Biochemist: The target is a bacterial pectin degradation protein: MFVLDSQIASEELDNGVVRKIKGYIDDLMLVELTWKAGQEGVLHHHPHRQCDYVVKGRFEVTLGGEKRALGPGDCFYVKADVPHGVKALEDGGVLLDIFTPMREDFIK

The starting binder is a nanobody, numbered sequentially along the chain: QLQLVESGGGLVQAGGSLRLSCTASGSTYIMGWFRQGPGKEREFVAVIFVSDGFTYYVDSVKGRFTISRDNAKNTLYLQMNSLKSEDTAVYYCAAAATRYTSFDYWGKGTRVTVSS

Folding the sequences together gives this model.
Amino acid sequence: MFVLDSQIASEELDNGVVRKIKGYIDDLMLVELTWKAGQEGVLHHHPHRQCDYVVKGRFEVTLGGEKRALGPGDCFYVKADVPHGVKALEDGGVLLDIFTPMREDFIK
Amino acid sequence: QLQLVESGGGLVQAGGSLRLSCTASGSTYIMGWFRQGPGKEREFVAVIFVSDGFTYYVDSVKGRFTISRDNAKNTLYLQMNSLKSEDTAVYYCAAAATRYTSFDYWGKGTRVTVSS
């Protein structure tokens, strides 16, 4: 299955972050998030395992109570139900979020 | 301004138990315990989400430590059982007042010393 970025609808979330669901197959999902400086993701937990990759910009990441600034090429991995949250440090920051199982709550 | 006041630290023999308390002066979204051992960086210990009661622990304390909260007293607890010398640290209470921040508010800490 191919997914072309020009054909993906974007959605602005309540915190102003722009989300593109890049697709999913079976239990694997890819999501792209675009951020403005100072925007924060909700500090939360969920059973879905997650891998994040910083495409662009800088982010302050909270993971299991640790805090670290990440830049392009850096990643973090979230085991099931580990608390995590993100704060964008620069305008135009881009994160890729990979979930397994897929976040069905995103496609309603 | 959210204020956090810890108590309950002290000297305890290995294998013993200790209960830490932390009273918050206002509403919290998430509360937790951190610790800093001699010559070490501060590390996460445990967290509780106030809204759903979900708890999470660092692996080294699972099964030995229990985080809990008394909503009526706005008080966070850490029950520490089967204490080891590695648990010797200054323990800090921490909180986020909203879901948009992690831990922006910190107590002054309470010292726990575990003797062999």

Where does it sit?

Structural biologist: Mainly on the target's loops. The binder's second complementarity-determining region, CDR2, lies around target His45 and Pro83. Binder Ile30 meets target Leu43, while binder Phe44 and Tyr56 reach the target's Gly64–Gly65 loop. All structures and binding outcomes here are computed, with no measured affinities behind them.

Biochemist: In CDR2, Asp52 hydrogen-bonds to target His45. What does Asp52Gln do?

Structural biologist: Predicted binding is reduced. The variant has no reliable placement on the target. Glutamine can form hydrogen bonds, but its extra length may misalign this one.

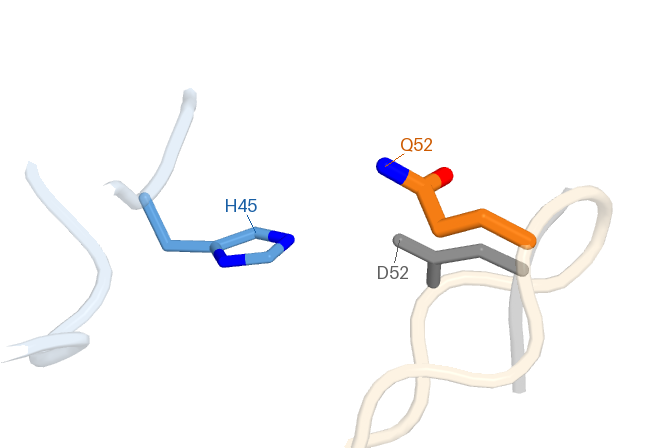
Asp52Gln beside target His45, with the old side chain gray, the new one orange and target residues blue. Dashes in these pictures mark polar contacts in a single prediction; the text goes by what most predictions agree on, which may be fewer bonds.

Biochemist: Nearby, binder Phe54 rests against target His45 and Asp81. What about Phe54Leu?

Structural biologist: It scores below the starting design, and its position is uncertain. Leucine stays hydrophobic but lacks the flat ring that probably suits the histidine.

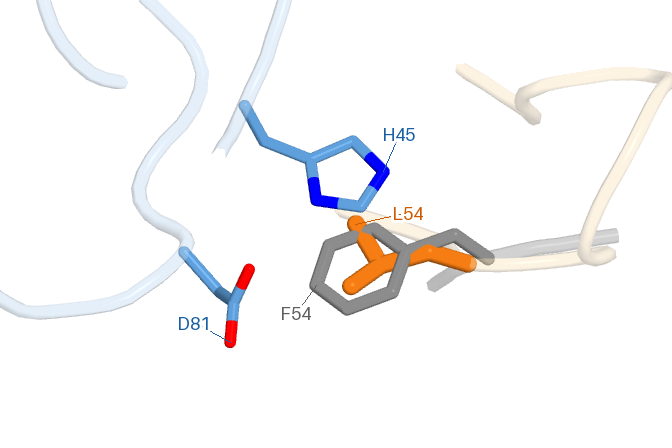
Phe54Leu with target His45 and Asp81.

Biochemist: And Phe54Asn, putting a polar group by that same pair?

Structural biologist: The calculation disfavors it and settles on no clear arrangement. A small amide presumably cannot replace the ring's broad contact.

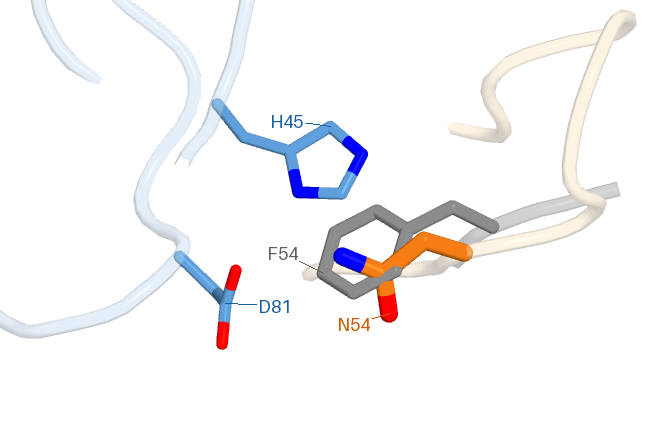
Phe54Asn with target His45 and Asp81.

Biochemist: How does Asp52His fare, replacing the hydrogen-bond partner of target His45?

Structural biologist: Predicted binding is essentially unchanged, so aspartate stays. The new histidine also hydrogen-bonds to His45, suggesting that this bond matters more than a negative charge.

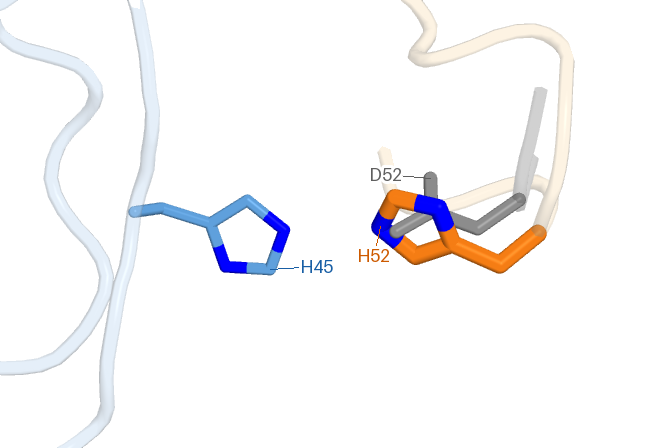
Asp52His beside target His45.

Biochemist: Phe49, also in CDR2, lies against target Leu43, His44, His45 and Pro83. What happens with Phe49Ser?

Structural biologist: The modelled interaction gets weaker. No dependable complex emerges, but serine is probably too small to span those residues.

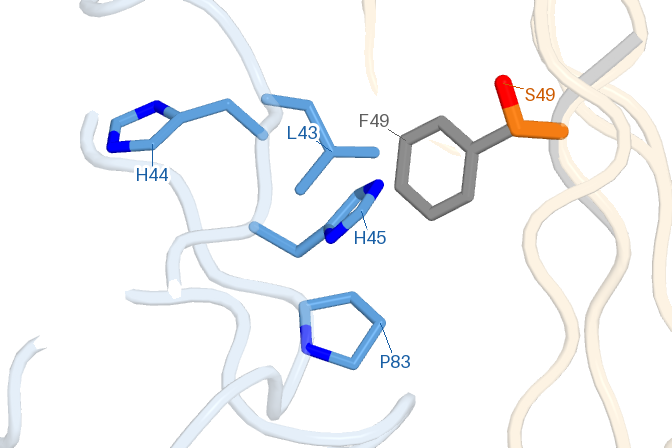
Phe49Ser, overlaid on the earlier design's pose, with target Leu43, His44, His45 and Pro83.

Biochemist: And Phe49Tyr, adding a hydroxyl to the ring on that patch?

Structural biologist: It is inferior to the start by the score, with no trustworthy placement. The hydroxyl may lack room or a polar partner.

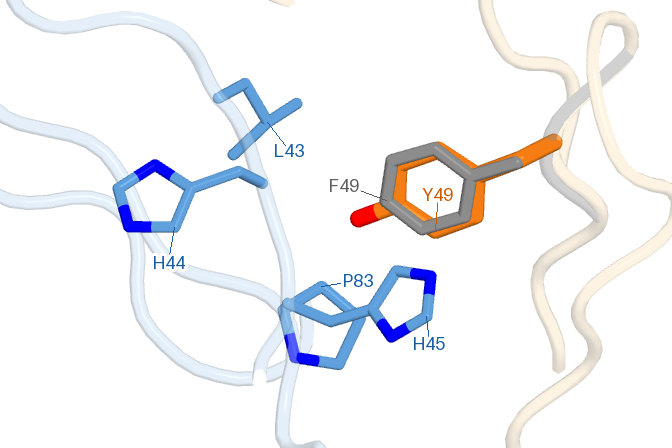
Phe49Tyr, overlaid on the earlier design's pose, with target Leu43, His44, His45 and Pro83.

Biochemist: In CDR3, Tyr100 only grazes target Glu40. What does Tyr100Val do?

Structural biologist: Predicted binding is improved, and this variant becomes the current lead. Val100 sits against Glu40. Its neighbor Thr101 gains contact with target Glu40 and Gly85, plus a backbone hydrogen bond to Glu40. The smaller, branched side chain may let the loop settle closer to the target's strands.

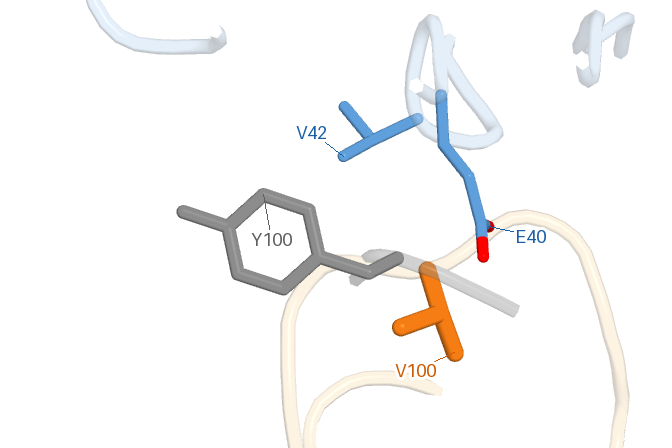
Tyr100Val with target Glu40 and Val42.

Biochemist: With Val100 carried forward, what about Asp52Thr, at the hydrogen bond to target His45?

Structural biologist: It scores below the current lead, and its contacts cannot be assigned. Threonine's hydroxyl may fall short of His45. As with glutamine, polarity alone seems insufficient.

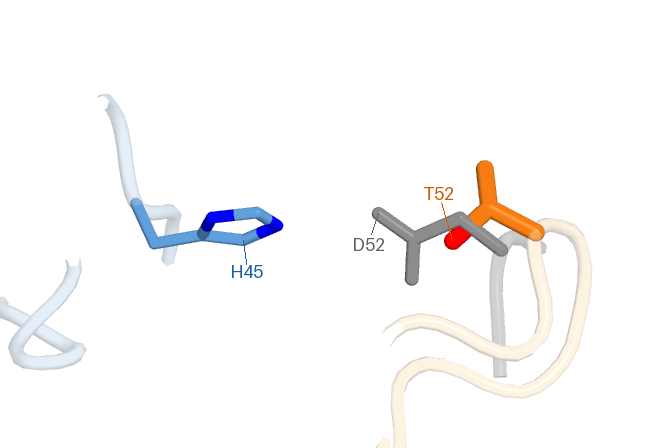
Asp52Thr beside target His45.

Biochemist: What if Phe49Met replaces the ring facing target Leu43 through His45 and Pro83?

Structural biologist: The modelled interaction gets much weaker. The complex is poorly defined, and a flexible hydrophobic chain seems a poor stand-in for a rigid ring.

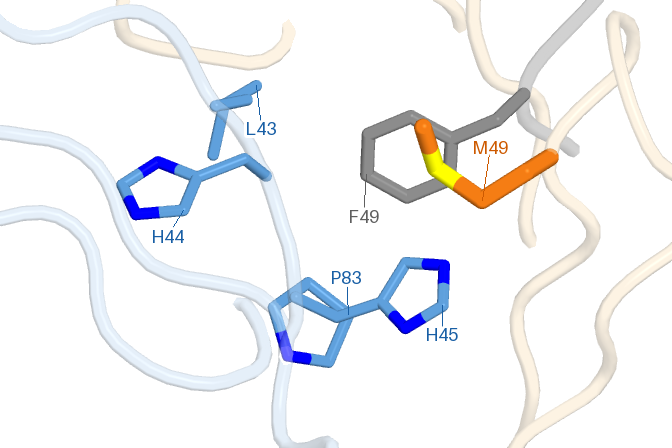
Phe49Met with target Leu43, His44, His45 and Pro83.

Biochemist: And Phe54Gln, where the ring touches target His45 and Asp81?

Structural biologist: It is strongly disfavored by the calculation, with no settled orientation. Glutamine reaches farther than asparagine but presumably misses the same nonpolar contact.

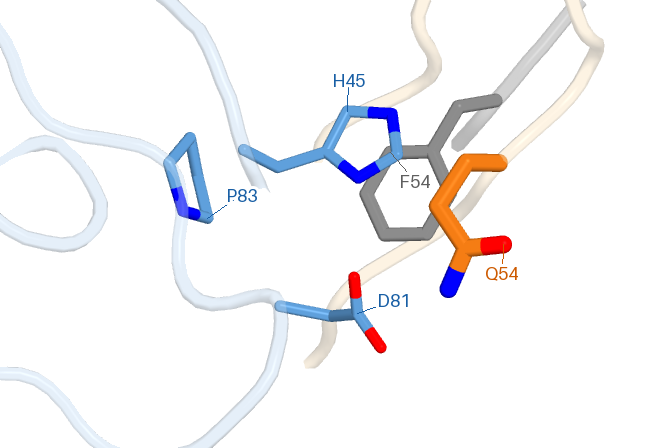
Phe54Gln with target His45, Asp81 and Pro83.

Biochemist: How does Phe49Tyr fare with Val100 present, at the patch formed by target Leu43 through His45 and Pro83?

Structural biologist: It scores far below the current lead and again cannot be placed reliably. The altered CDR3 apparently does nothing to accommodate the hydroxyl.

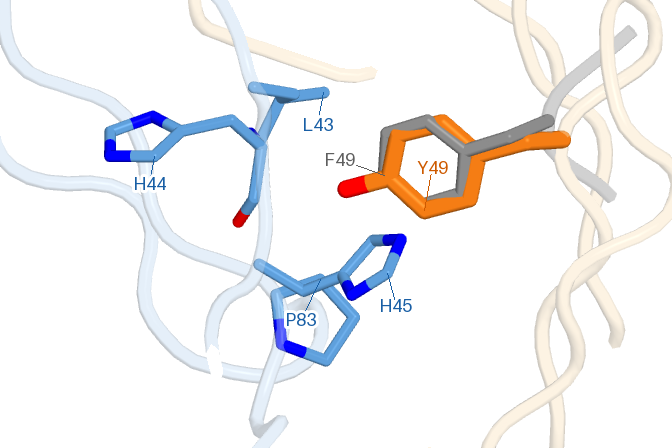
Phe49Tyr with target Leu43, His44, His45 and Pro83.

Biochemist: What does Phe54Pro do to the position touching target His45 and Asp81?

Structural biologist: Predicted binding is sharply reduced, leaving the geometry unclear. Proline removes the aromatic face and restricts the backbone, which could also distort CDR2.

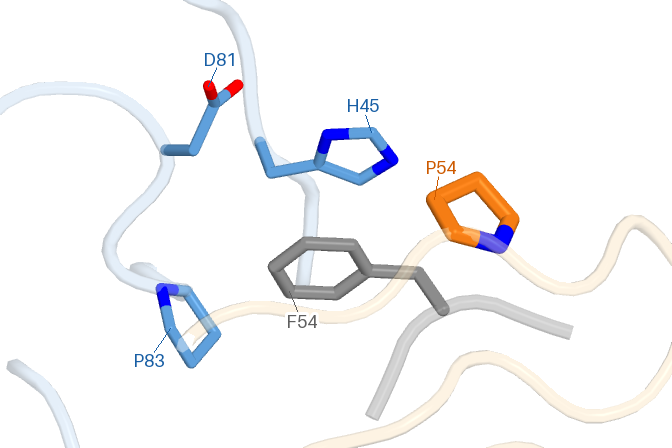
Phe54Pro with target His45, Asp81 and Pro83.

Biochemist: And Phe54Trp, offering that pair a larger aromatic group?

Structural biologist: By the score it is far inferior, and no convincing arrangement appears. Aromatic character alone is apparently not enough, so phenylalanine's size and shape probably matter too.

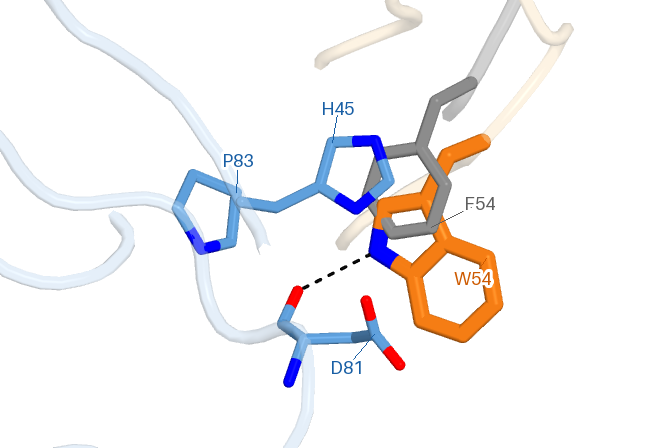
Phe54Trp with target His45, Asp81 and Pro83.

Biochemist: What about the matching substitution Phe49Trp, against target Leu43 through His45 and Pro83?

Structural biologist: The calculation disfavors it heavily. Its contacts are uncertain, but the fused rings may be too bulky to fit between those target loops.

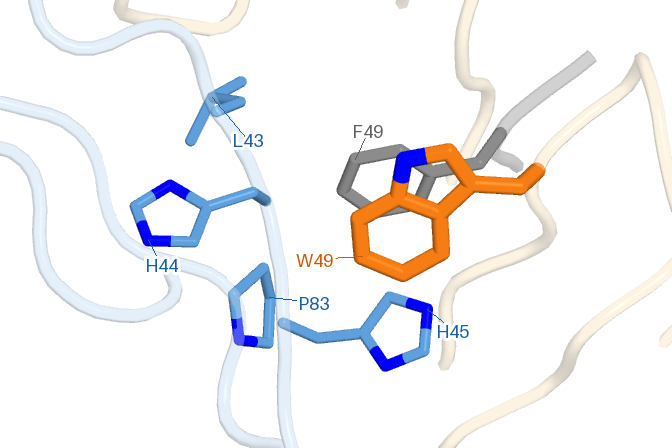
Phe49Trp with target Leu43, His44, His45 and Pro83.

Biochemist: In CDR3, Arg99 leans on target Val42. What follows from Arg99Leu?

Structural biologist: It scores about level with the current lead, so arginine is kept. Leucine still touches Val42, suggesting that either hydrocarbon chain serves. Binder Thr101 gains a backbone hydrogen bond to target Thr62. However, binder Tyr29 loses its hydrogen bond to the target's Leu43 backbone, and binder Ser102 loses its bond to target Lys67. These changes may cancel out.

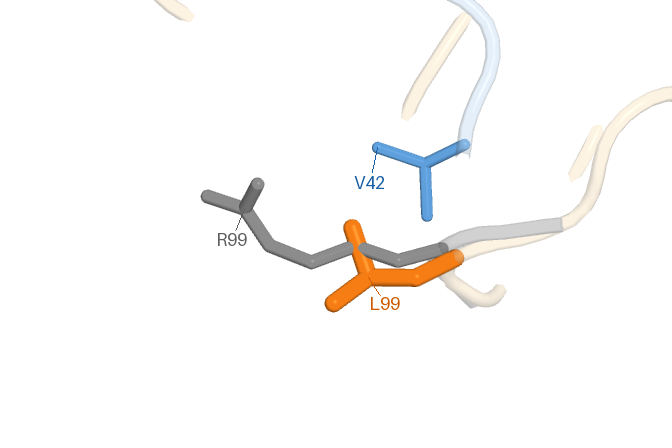
Arg99Leu beside target Val42.

Biochemist: Binder Thr101 hydrogen-bonds to target Glu40 through both backbone and side chain, and touches Glu40, Val42, Gly85 and Val86. What does Thr101Tyr do?

Structural biologist: The modelled interaction gets much stronger, and Tyr101 joins Val100 in the current lead. Tyrosine gives up the Val42 contact and the side-chain bond to Glu40 but keeps the rest. It adds contact with target Glu60, Lys67 and Lys87, a hydrogen bond to Glu60 and a backbone hydrogen bond to target Thr62. The ring probably spans the strands, lying along the lysines' hydrocarbon stems while carrying its hydroxyl to the carboxylate.

Elsewhere, binder Ser102 switches its hydrogen bond from target Lys67 to Thr62, and binder Tyr29 and Phe34 pick up target Val42 and Gly65, respectively.

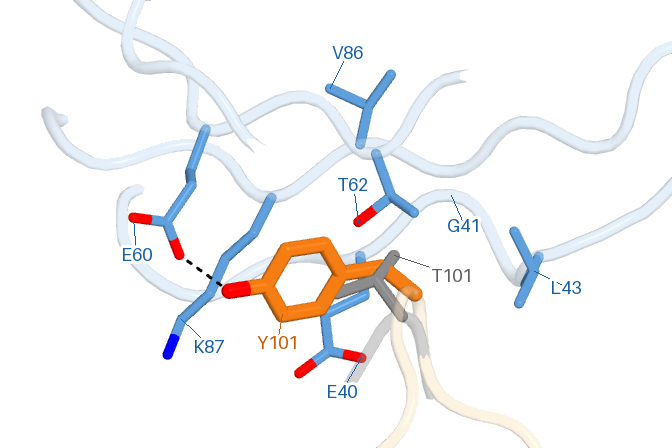
Thr101Tyr with target Glu40, Gly41, Leu43, Glu60, Thr62, Val86 and Lys87.

Biochemist: In this lead, binder Phe49 touches target His44, His45 and Pro83. How does Phe49Asn fare?

Structural biologist: Predicted binding is greatly reduced. Asn49 makes no lasting target contact, and binder Asp52 loses its bond to His45. Binder Phe44 shifts from target Gly64 and Gly65 to Pro83, binder Phe34 meets Gly64, and binder Glu41 comes near the similarly negative target Glu66. The Phe49 ring seems to help hold the surrounding interface in register.

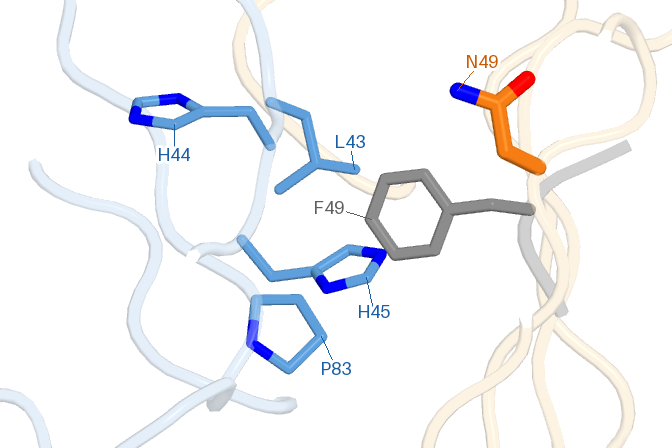
Phe49Asn with target Leu43, His44, His45 and Pro83.

Biochemist: Asp104, toward the end of CDR3, has no persistent contact with the target. What about Asp104Thr?

Structural biologist: It is favored by the calculation and becomes the current lead. Threonine makes no persistent contact either, and binder Phe103 loses its contact with target Leu43, so the contacts do not explain the gain. An effect on loop shape or charge is possible.

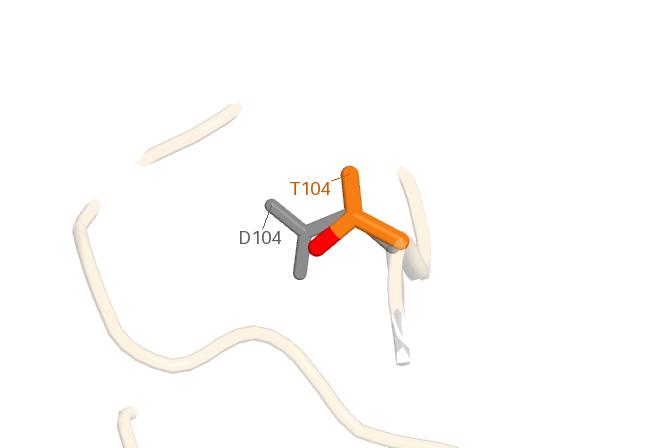
Asp104Thr, with no target residue close enough to be drawn.

Biochemist: Which design is best overall?

Structural biologist: The one carrying Tyr100Val, Thr101Tyr and Asp104Thr: QLQLVESGGGLVQAGGSLRLSCTASGSTYIMGWFRQGPGKEREFVAVIFVSDGFTYYVDSVKGRFTISRDNAKNTLYLQMNSLKSEDTAVYYCAAAATRVYSFTYWGKGTRVTVSS

It scores far above the start, although confidence in its predicted interface is only moderate.

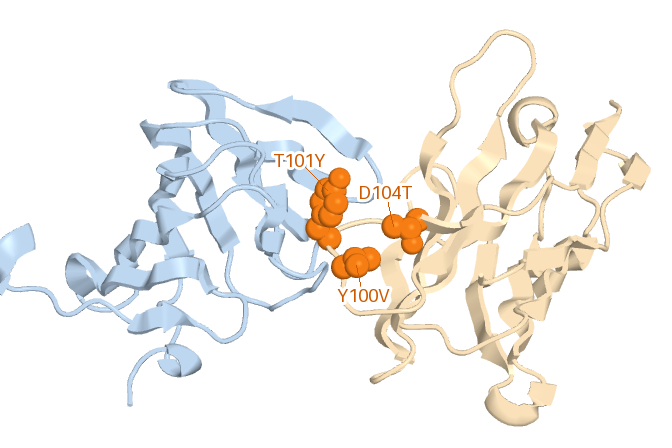
The final complex, with the target pale blue, the binder pale orange and side chains that differ from the start as orange spheres.

Biochemist: So what does this target want from a binder?

Structural biologist: On the loops around target His45, Asp81 and Pro83, the predictions favor phenylalanine at binder positions 49 and 54. Every replacement tried there is disfavored, whether aliphatic, polar or a larger aromatic. At position 52 they favor a hydrogen-bond partner for His45, with aspartate and histidine about equal, and glutamine and threonine best avoided.

On the strands, they most strongly favor tyrosine at binder position 101, reaching target Glu60, Lys67 and Lys87 while its backbone bonds to Glu40 and Thr62. Beside it they prefer compact valine to tyrosine at position 100, whose backbone pairs with that of target Leu43 in the final model. Binder position 99 accepts arginine or leucine against target Val42, and threonine scores above aspartate at 104 for unclear reasons. Binder Tyr29, Ile30, Phe34, Phe44, Tyr56 and Ser102 complete the interface, though no variant tests them. Overall, the predictions favor preserving CDR2's rings and hydrogen bond while fitting CDR3 closely along the strands.